# Reading a nanobody interface, mutation by mutation

The target is a C-type lectin domain-containing protein from Eupercaria, possibly just one domain of it: MENGTMQTHHFVPFYCFSLTAVEVKKTWEGALEYCRETHTDLTTLQSDTEQLLTLSEIRHDHITGRVWIGLRFLGDHWLWVNGDPMVYENWRQGDQEHQCPLRKRCGALTKEGHWENWDCGEELHFISLAMRTV

The starting binder is a nanobody: QVQLQESGGGLVQAGGSLRLSCAASGNTSSIEIMGWYRQAPGKEREFVAGIISDGNTLYADSVKGRFTISRDNAKNTVYLQMNSLKPEDTAVYYCAVIVRLGSDYYEYKMYWGQGTQVTVSS

Backbone model:
């Protein structure tokens, strides 16, 4: 247990977590290209904390629909397009559709915070991640 | 700066209930998220539940259906109602708040309470 009072014990590590909800709509591939042209990437979600931060940012920017995230089904599995590990999942409970997707194959985040297999050709707002530091 | 005061921990039998409270004071106007994390001996601190300023919530799978998070914005207080407690819920429970810094370049800072012990006996 750390020494000190509540004031001295509330000091915690920073999350340098630069998320942007991009106000233009793009297909999944278009969104990825947009992010990479600006030296960012489509966001990944590695924890419940990051999930909450992303949802808060979407609501702060008044986005009411689905948004693209960096989730793609390639080969025989879902992956984060930036190479981050798949250590966290938030698919809709009871939904088995994503396990063997025959069509669509891009990941979108709903306003309720669940991941969905979605049509890569639809134009959606998207979440750009510029920086994640510990 | 934000200061957090937790209360409500204790010893309870399996199947029982406890209600944790955490009051935030100081510069509370920039709090985006209030939540609860827990740390059992020999384990890393893990997320339990969080609530956004608009009332939207998120729960860890291990507590879904048993725990309920709520907040009182007028009092800047977050609550965790813990029902159907199991020995596996034994841990130090930490209140946490996340503040959003800046307007154009978002940085998030977490503040932690000192923790309150919850012990669930079988």
């Amino acid at each position: 247990m750390e020494n000190g009072t509540m004031q001295t014990h509330h000091f915690v590590p920073f999350y340098c977590f630069s998320l942007t909800a991009v106000e233009v709509k793009k297909t999944w591939e278009g969104a990825l290209e947009y992010c990479r042209e600006t030296h960012t990437d489509l966001t990944t979600l590695q924890s419940d904390t990051e999930q909450l931060l992303t949802l808060s940012e979407i609501r702060h920017d008044h986005i009411t629909g689905r948004v693209w995230i960096g989730l793609r089904f390639l080969g025989d599995h879902w992956l984060w397009v930036n190479g981050d590990p798949m250590v966290y999942e938030n698919w809709r409970q009871g939904d088995q559709e994503h396990q063997c997707p025959l069509r669509k194959r891009c990941g979108a985040l709903t306003k309720e915070g669940h991941w969905e297999n979605w049509d890569c050709g639809e134009e959606l707002h998207f979440i750009s991640l510029a920086m994640r530091t510990v | 700066q934000v200061q957090l005061q937790e209360s409500g921990g204790g010893l309870v039998q399996a199947g029982g209930s406890l209600r944790l409270s955490c009051a935030a004071s100081g510069n509370t106007s920039s709090i985006e998220i209030m939540g609860w994390y827990r740390q059992a001996p020999g384990k890393e601190r893990e997320f339990v539940a969080g609530i956004i300023s608009d009332g939207n919530t998120l729960y860890a799978d291990s507590v879904k259906g048993r725990f309920t998070i709520s907040r009182d914005n007028a009092k800047n207080t977050v609550y965790l109602q813990m029902n159907s407690l199991k020995p596996e819920d034994t841990a130090v429970y930490y209140c946490a708040v996340i503040v959003r810094l800046g307007s154009d370049y978002y940085e998030y800072k977490m503040y932690w309470g000192q923790g309150t012990q919850v012990t669930v006996s079988s």

The site centers on a target helix running from D48 to E57, with L52, L53 and L55 offering hydrophobic surface and R59 just beyond its end. The nanobody's CDR1, CDR2 and framework meet this helix, while CDR3 also reaches the target's loop around F14 and Y15. Residues are numbered sequentially along each chain, without an antibody numbering scheme.

All structures and changes in binding described here come from computation, and none was measured in the lab. Each step mutates the working design, the best binder so far, and is compared with it.

## I33Q

In CDR1, I33 rests against the target's L52 and L53. Can glutamine take its place?

Predicted affinity decreases sharply, and the model no longer places the binder with confidence. A polar amide is probably a poor partner for these leucines, so I33 stays.

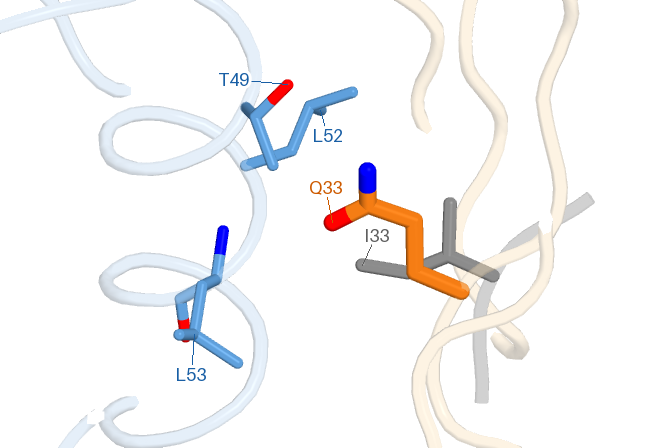
I33Q beside target L52 and L53, with the old side chain gray, the new one orange and target residues blue. Throughout, dashed lines are the polar contacts of just the one model drawn; only those that persist from model to model count as bonds in the text.

## M110Y

What happens if M110 in CDR3, which lies against the target's Y15, becomes tyrosine?

The variant ranks about level. Tyrosine keeps the Y15 contact and also reaches target T49, so there seems to be room for a ring but little reward. Methionine is retained.

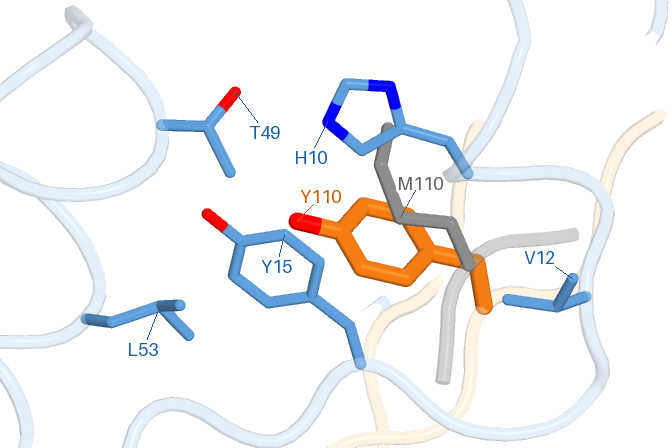
M110Y with target Y15 and T49.

## I33E/Y105F/E107I

Binder I33 sits on the helix leucines, Y105 has no steady partner, and E107 grazes the target's Y15 and C16. How does replacing all three fare?

The combination is computed to be highly unfavorable and is dropped. No reliable pose emerges. The mutations cannot be separated, but given I33Q, a charge against the leucines is the natural suspect.

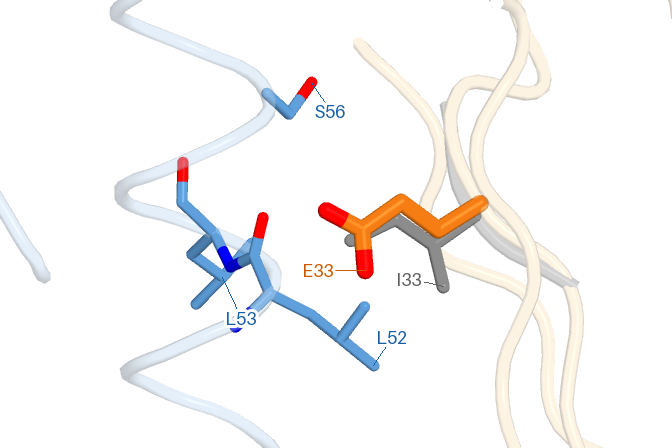
I33E laid onto the earlier design's pose, near target L52, L53 and S56.

## D54T

D54 in CDR2 forms a salt bridge with the target's R59. How much does that charge matter?

With threonine, predicted affinity hardly moves. T54 lies against R59 instead, which suggests that the salt bridge is dispensable. The working design keeps D54.

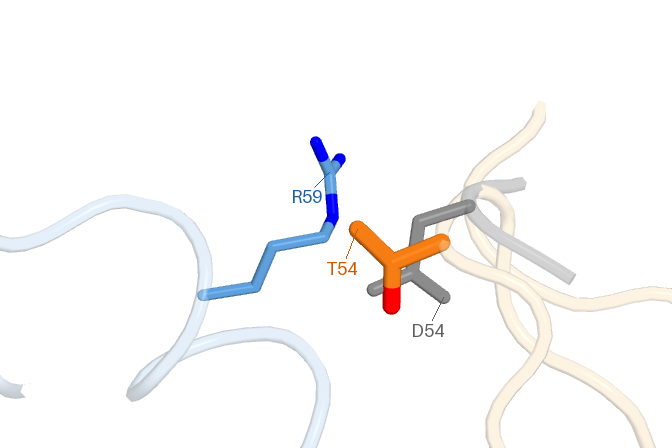
D54T next to target R59.

## N56F

N56 in CDR2 only brushes the target's R59 and K111. What would phenylalanine do there?

It is expected to help, and N56F enters the working design. The ring settles against target L55, R59 and E112, while the pose shifts and framework W112 leaves target V12. The gain probably comes from covering the leucine and the aliphatic stems of the charged residues.

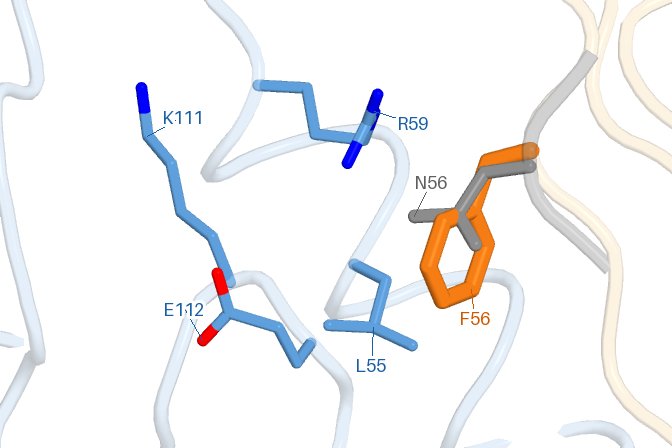
N56F among target L55, R59, K111 and E112.

## E32K

In CDR1, E32 hydrogen-bonds to the target's S56. What follows from reversing its charge?

Predicted affinity increases, and E32K is carried forward. Lysine lies along S56 and forms a salt bridge with target E57, a likelier partner for a base than for another acid. The pose adjusts, also bringing binder F56 against target L52.

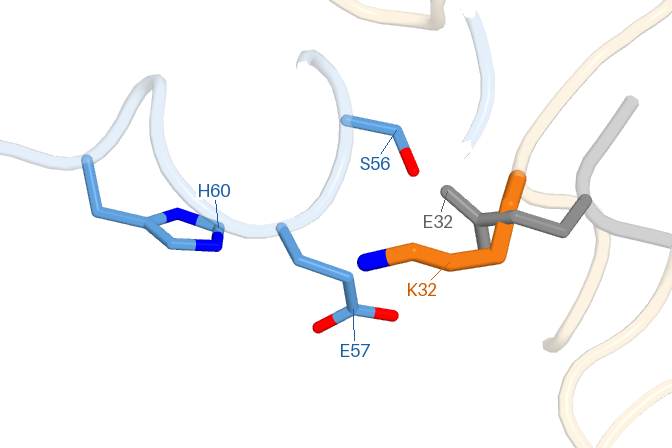
E32K with target S56, E57 and H60.

## F56N

Binder F56 now touches the target's L52, L55, R59 and E112. With K32 in place, what does a return to asparagine do?

The variant ranks lower, so F56 stays. Of those partners, asparagine keeps only R59, and K32 slips off target S56. CDR3 gains contacts with target L19 and Y15 in the shifted pose, but these apparently cannot make up for the ring.

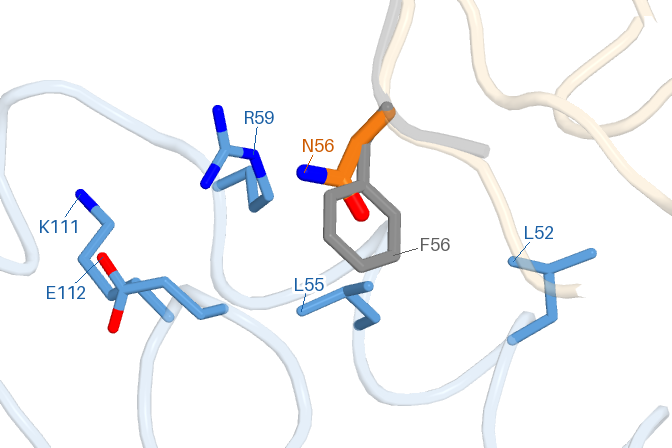
F56N facing target L52, L55, R59 and E112.

## E107I

E107 in CDR3 now skims the target's F17 and S18. Does a hydrophobic side chain change anything?

The mutation is computed to be roughly neutral and is set aside. Isoleucine meets target C16, and as the pose moves, binder Y106 reaches target L19 and T20. The contacts do not explain why no gain follows.

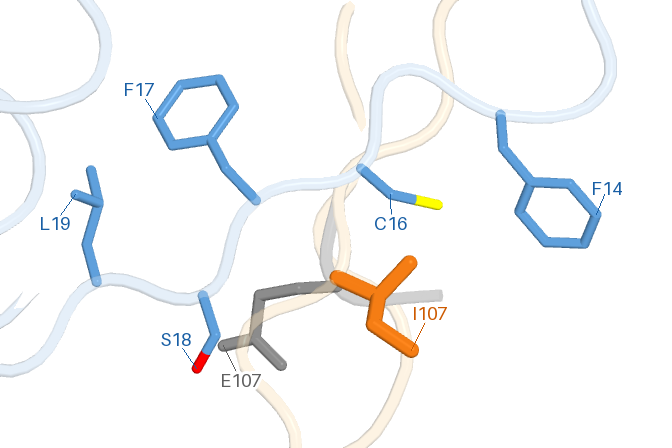
E107I near target C16, F17 and S18.

## D54E

Binder D54 leans on the target's R59 and pairs with its charge. What about glutamate, the same charge on a longer arm?

This is expected to hurt badly, and D54 remains. E54 finds no steady partner, and K32 loses target S56, although binder K109 gains target F14. Since threonine was tolerated, the position may need a short side chain more than a negative one.

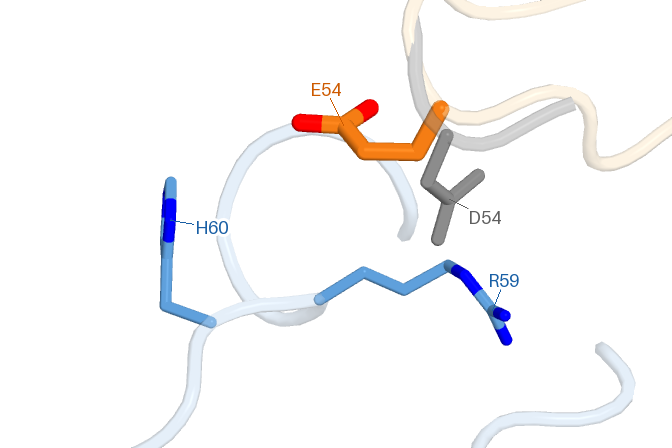
D54E with target R59 and H60.

## I98Y/R100F/Y108L

In CDR3, I98 lightly touches the target's T49 and L53, R100 forms a salt bridge with E57, and Y108 hydrogen-bonds to E57 while contacting L19 and L53. How does a more hydrophobic set compare?

Predicted affinity decreases, and none of the mutations is kept. Y98 rests on T49 and L53, but F100 only grazes S56 and E57, and L108 retains just L53. The pose shifts, loosening K32 and F56 too. Losing polar bonds to E57 is a plausible cause, though no single mutation can be blamed.

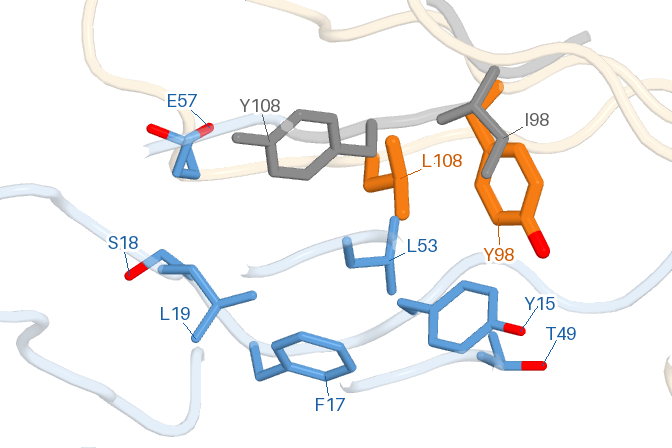
Y108L and I98Y with target L19, T49, L53 and E57.

## Y105P

Y105 in CDR3 has no lasting contact with the target. How does the loop take a proline?

The ranking is essentially unchanged, and tyrosine stays. P105 just brushes target S18, so the swap appears to cost and offer little.

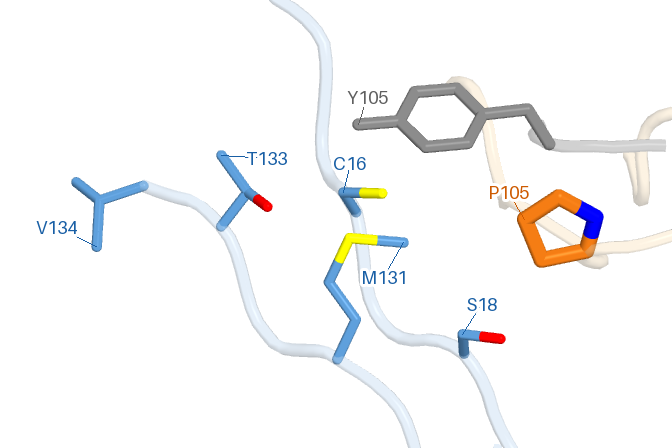
Y105P near target C16 and S18.

## F56T

Could threonine stand in for binder F56 against the target's L52, L55, R59 and E112?

The variant ranks far lower and is discarded. T56 hydrogen-bonds to R59 but loses the other partners, and the pose changes, taking binder Y108 off target L19. A small polar side chain probably leaves too much of the patch uncovered.

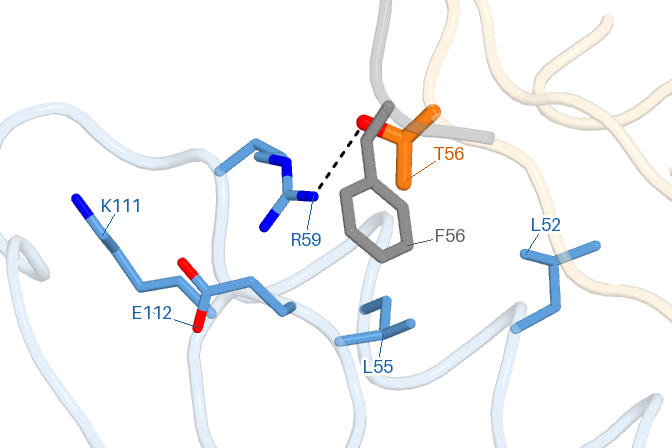
F56T with target L52, L55, R59 and E112.

## F56H

And what if histidine replaces F56 on that same patch of target leucines, R59 and E112?

Predicted affinity stays about the same, so F56 is retained. In a shifted pose, histidine lies against R59 and E112 without reaching the leucines. Set beside asparagine and threonine, this suggests that a flat ring spanning those charged residues matters more than hydrophobicity alone.

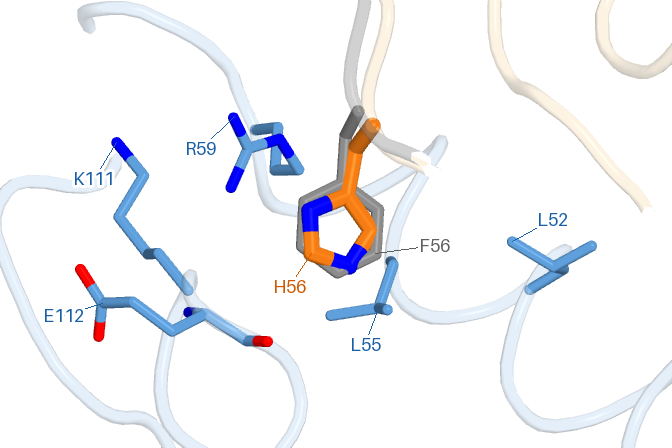
F56H with target L55, R59 and E112.

## Y105R

Binder Y105 still lacks a steady partner. What does a positive charge do here?

It is expected to make little difference and is not adopted. Arginine finds no stable contact either, although the pose moves and binder Y106 meets target T20. The position seems largely indifferent to its side chain.

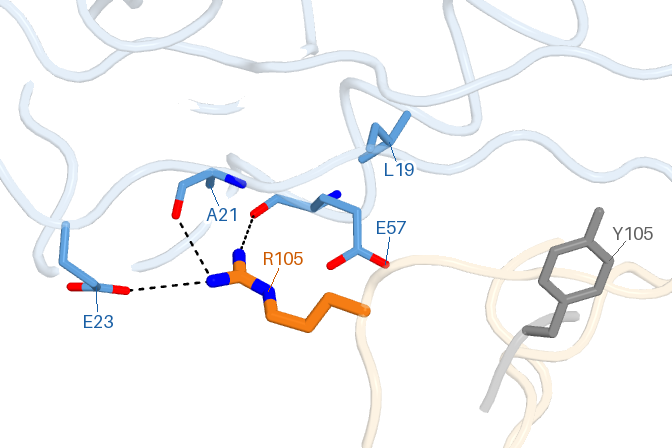
Y105R near target L19, E23 and E57, with the old binder laid onto the new pose.

## L58E/Y108Q/K109V

L58 in CDR2 sits against the target's D48, Q51 and L52. In CDR3, Y108 engages target L19, L53 and E57, while K109 has no steady contact. What comes of changing them together?

The set is computed to be unfavorable and is left behind. E58 keeps L52 and hydrogen-bonds to target Y88, but brings its negative charge close to D48. Q108 holds only L53, V109 stays unengaged, and K32 leaves S56 as the pose shifts. Repulsion and the loss of the tyrosine could both contribute.

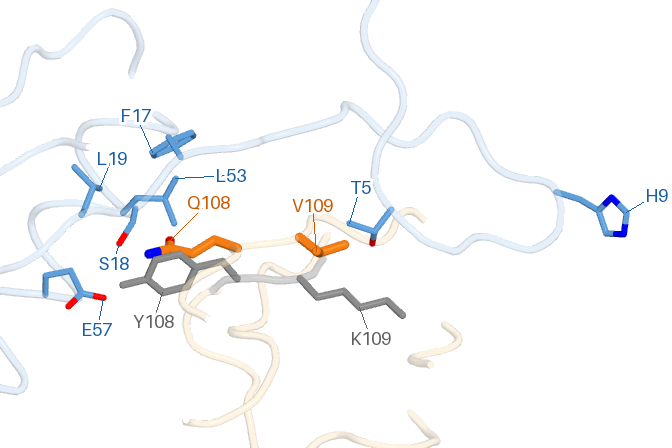
Y108Q and K109V with target L19, L53 and E57.

## I52L/Y105P/E107I

Binder I52 in CDR2 lies on the target's L52, L55 and S56, Y105 is unengaged, and E107 skims target F17 and S18. What happens when a conservative swap joins two mutations already tried singly?

The variant ranks higher, and all three enter the working design. The new leucine keeps isoleucine's partners, P105 meets target R132, and I107 nestles against F14, C16 and R132. In the new pose, binder Y106 contacts target S18 and hydrogen-bonds to the backbone of L19, while Y108 pairs backbone to backbone with Y15.

CDR3 may simply be seated better. Y105P and E107I were each neutral alone, but I52L is never tested singly, so the credit belongs to the combination.

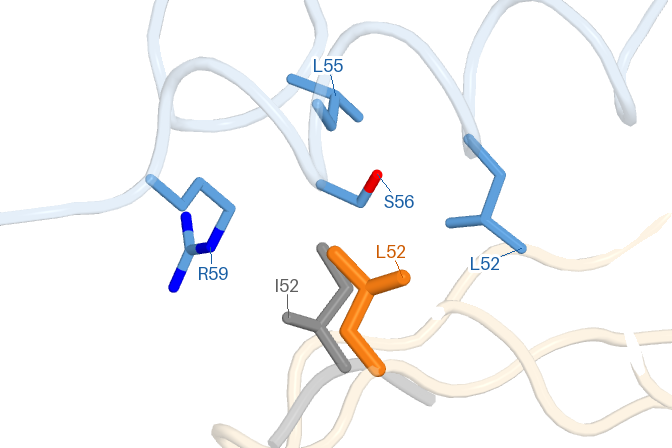
I52L against target L52, L55 and S56.

## L52T

The binder's L52 touches the target's own L52, along with L55 and S56. How does threonine serve there?

It is expected to hurt, so leucine stays. T52 keeps target L52 and S56 but loses L55, while binder D54 now leans on R59. Threonine is probably too short and polar to cover this face of the helix.

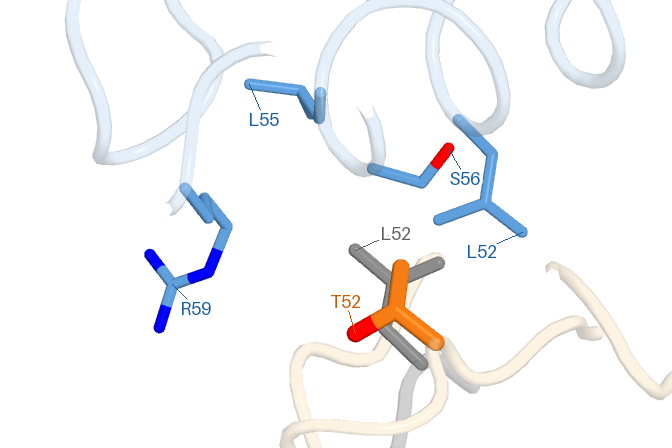
Binder L52T with target L52, L55 and S56.

## M110V

Binder M110 rests on the target's Y15 and shares a backbone hydrogen bond with P13. Will valine behave differently?

Predicted affinity is much the same, and methionine is kept. Valine preserves both interactions and adds packing against P13. With tyrosine also tolerated earlier, side-chain size seems to matter little here.

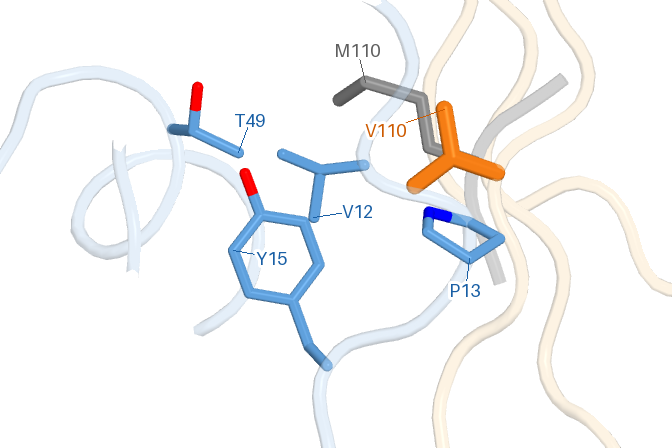
M110V beside target P13 and Y15.

## The resulting design

The best design overall carries E32K/I52L/N56F/Y105P/E107I. It ranks far higher than the starting nanobody, and its interface is predicted with confidence.

Its sequence is: QVQLQESGGGLVQAGGSLRLSCAASGNTSSIKIMGWYRQAPGKEREFVAGILSDGFTLYADSVKGRFTISRDNAKNTVYLQMNSLKPEDTAVYYCAVIVRLGSDPYIYKMYWGQGTQVTVSS

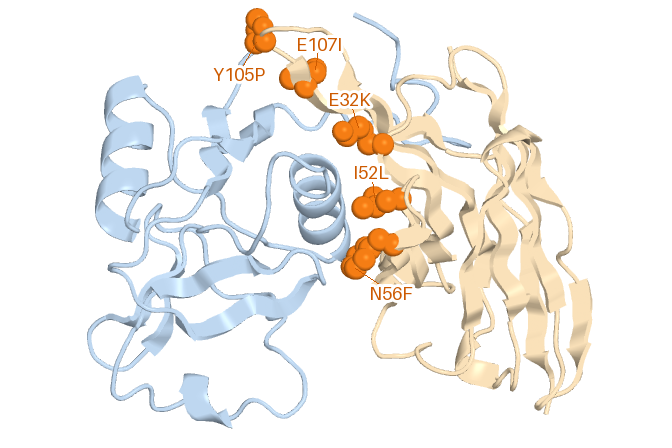
The final complex, with the target pale blue, the binder pale orange and the side chains that differ from the start as orange spheres.

## What this target wants from a binder

The predictions favor hydrophobic cover for the target's L52, L53 and L55, with isoleucine at binder position 33 and leucine or isoleucine at 52, supported by F47 and L58. Position 56 wants an aromatic ring, phenylalanine or histidine, against target R59 and E112. Beside it, position 54 does best with something short, such as aspartate or threonine.

Around the target's E57, they favor positive charge and hydrogen-bond donors. Lysine at binder position 32 has direct support, whereas R100 and Y108 were replaced only within combinations that ranked lower. CDR3 lies along target residues 13 to 19 with several backbone hydrogen bonds, and P105 and I107 are favored in company with I52L. Taken singly, positions 105 and 110 tolerate varied side chains.

The computed results argue against polar residues at 33, threonine at 52, small polar residues at 56 and glutamate at 54. Less certainly, they also discourage placing an acid near the target's D48 or giving up the binder's polar bonds to E57.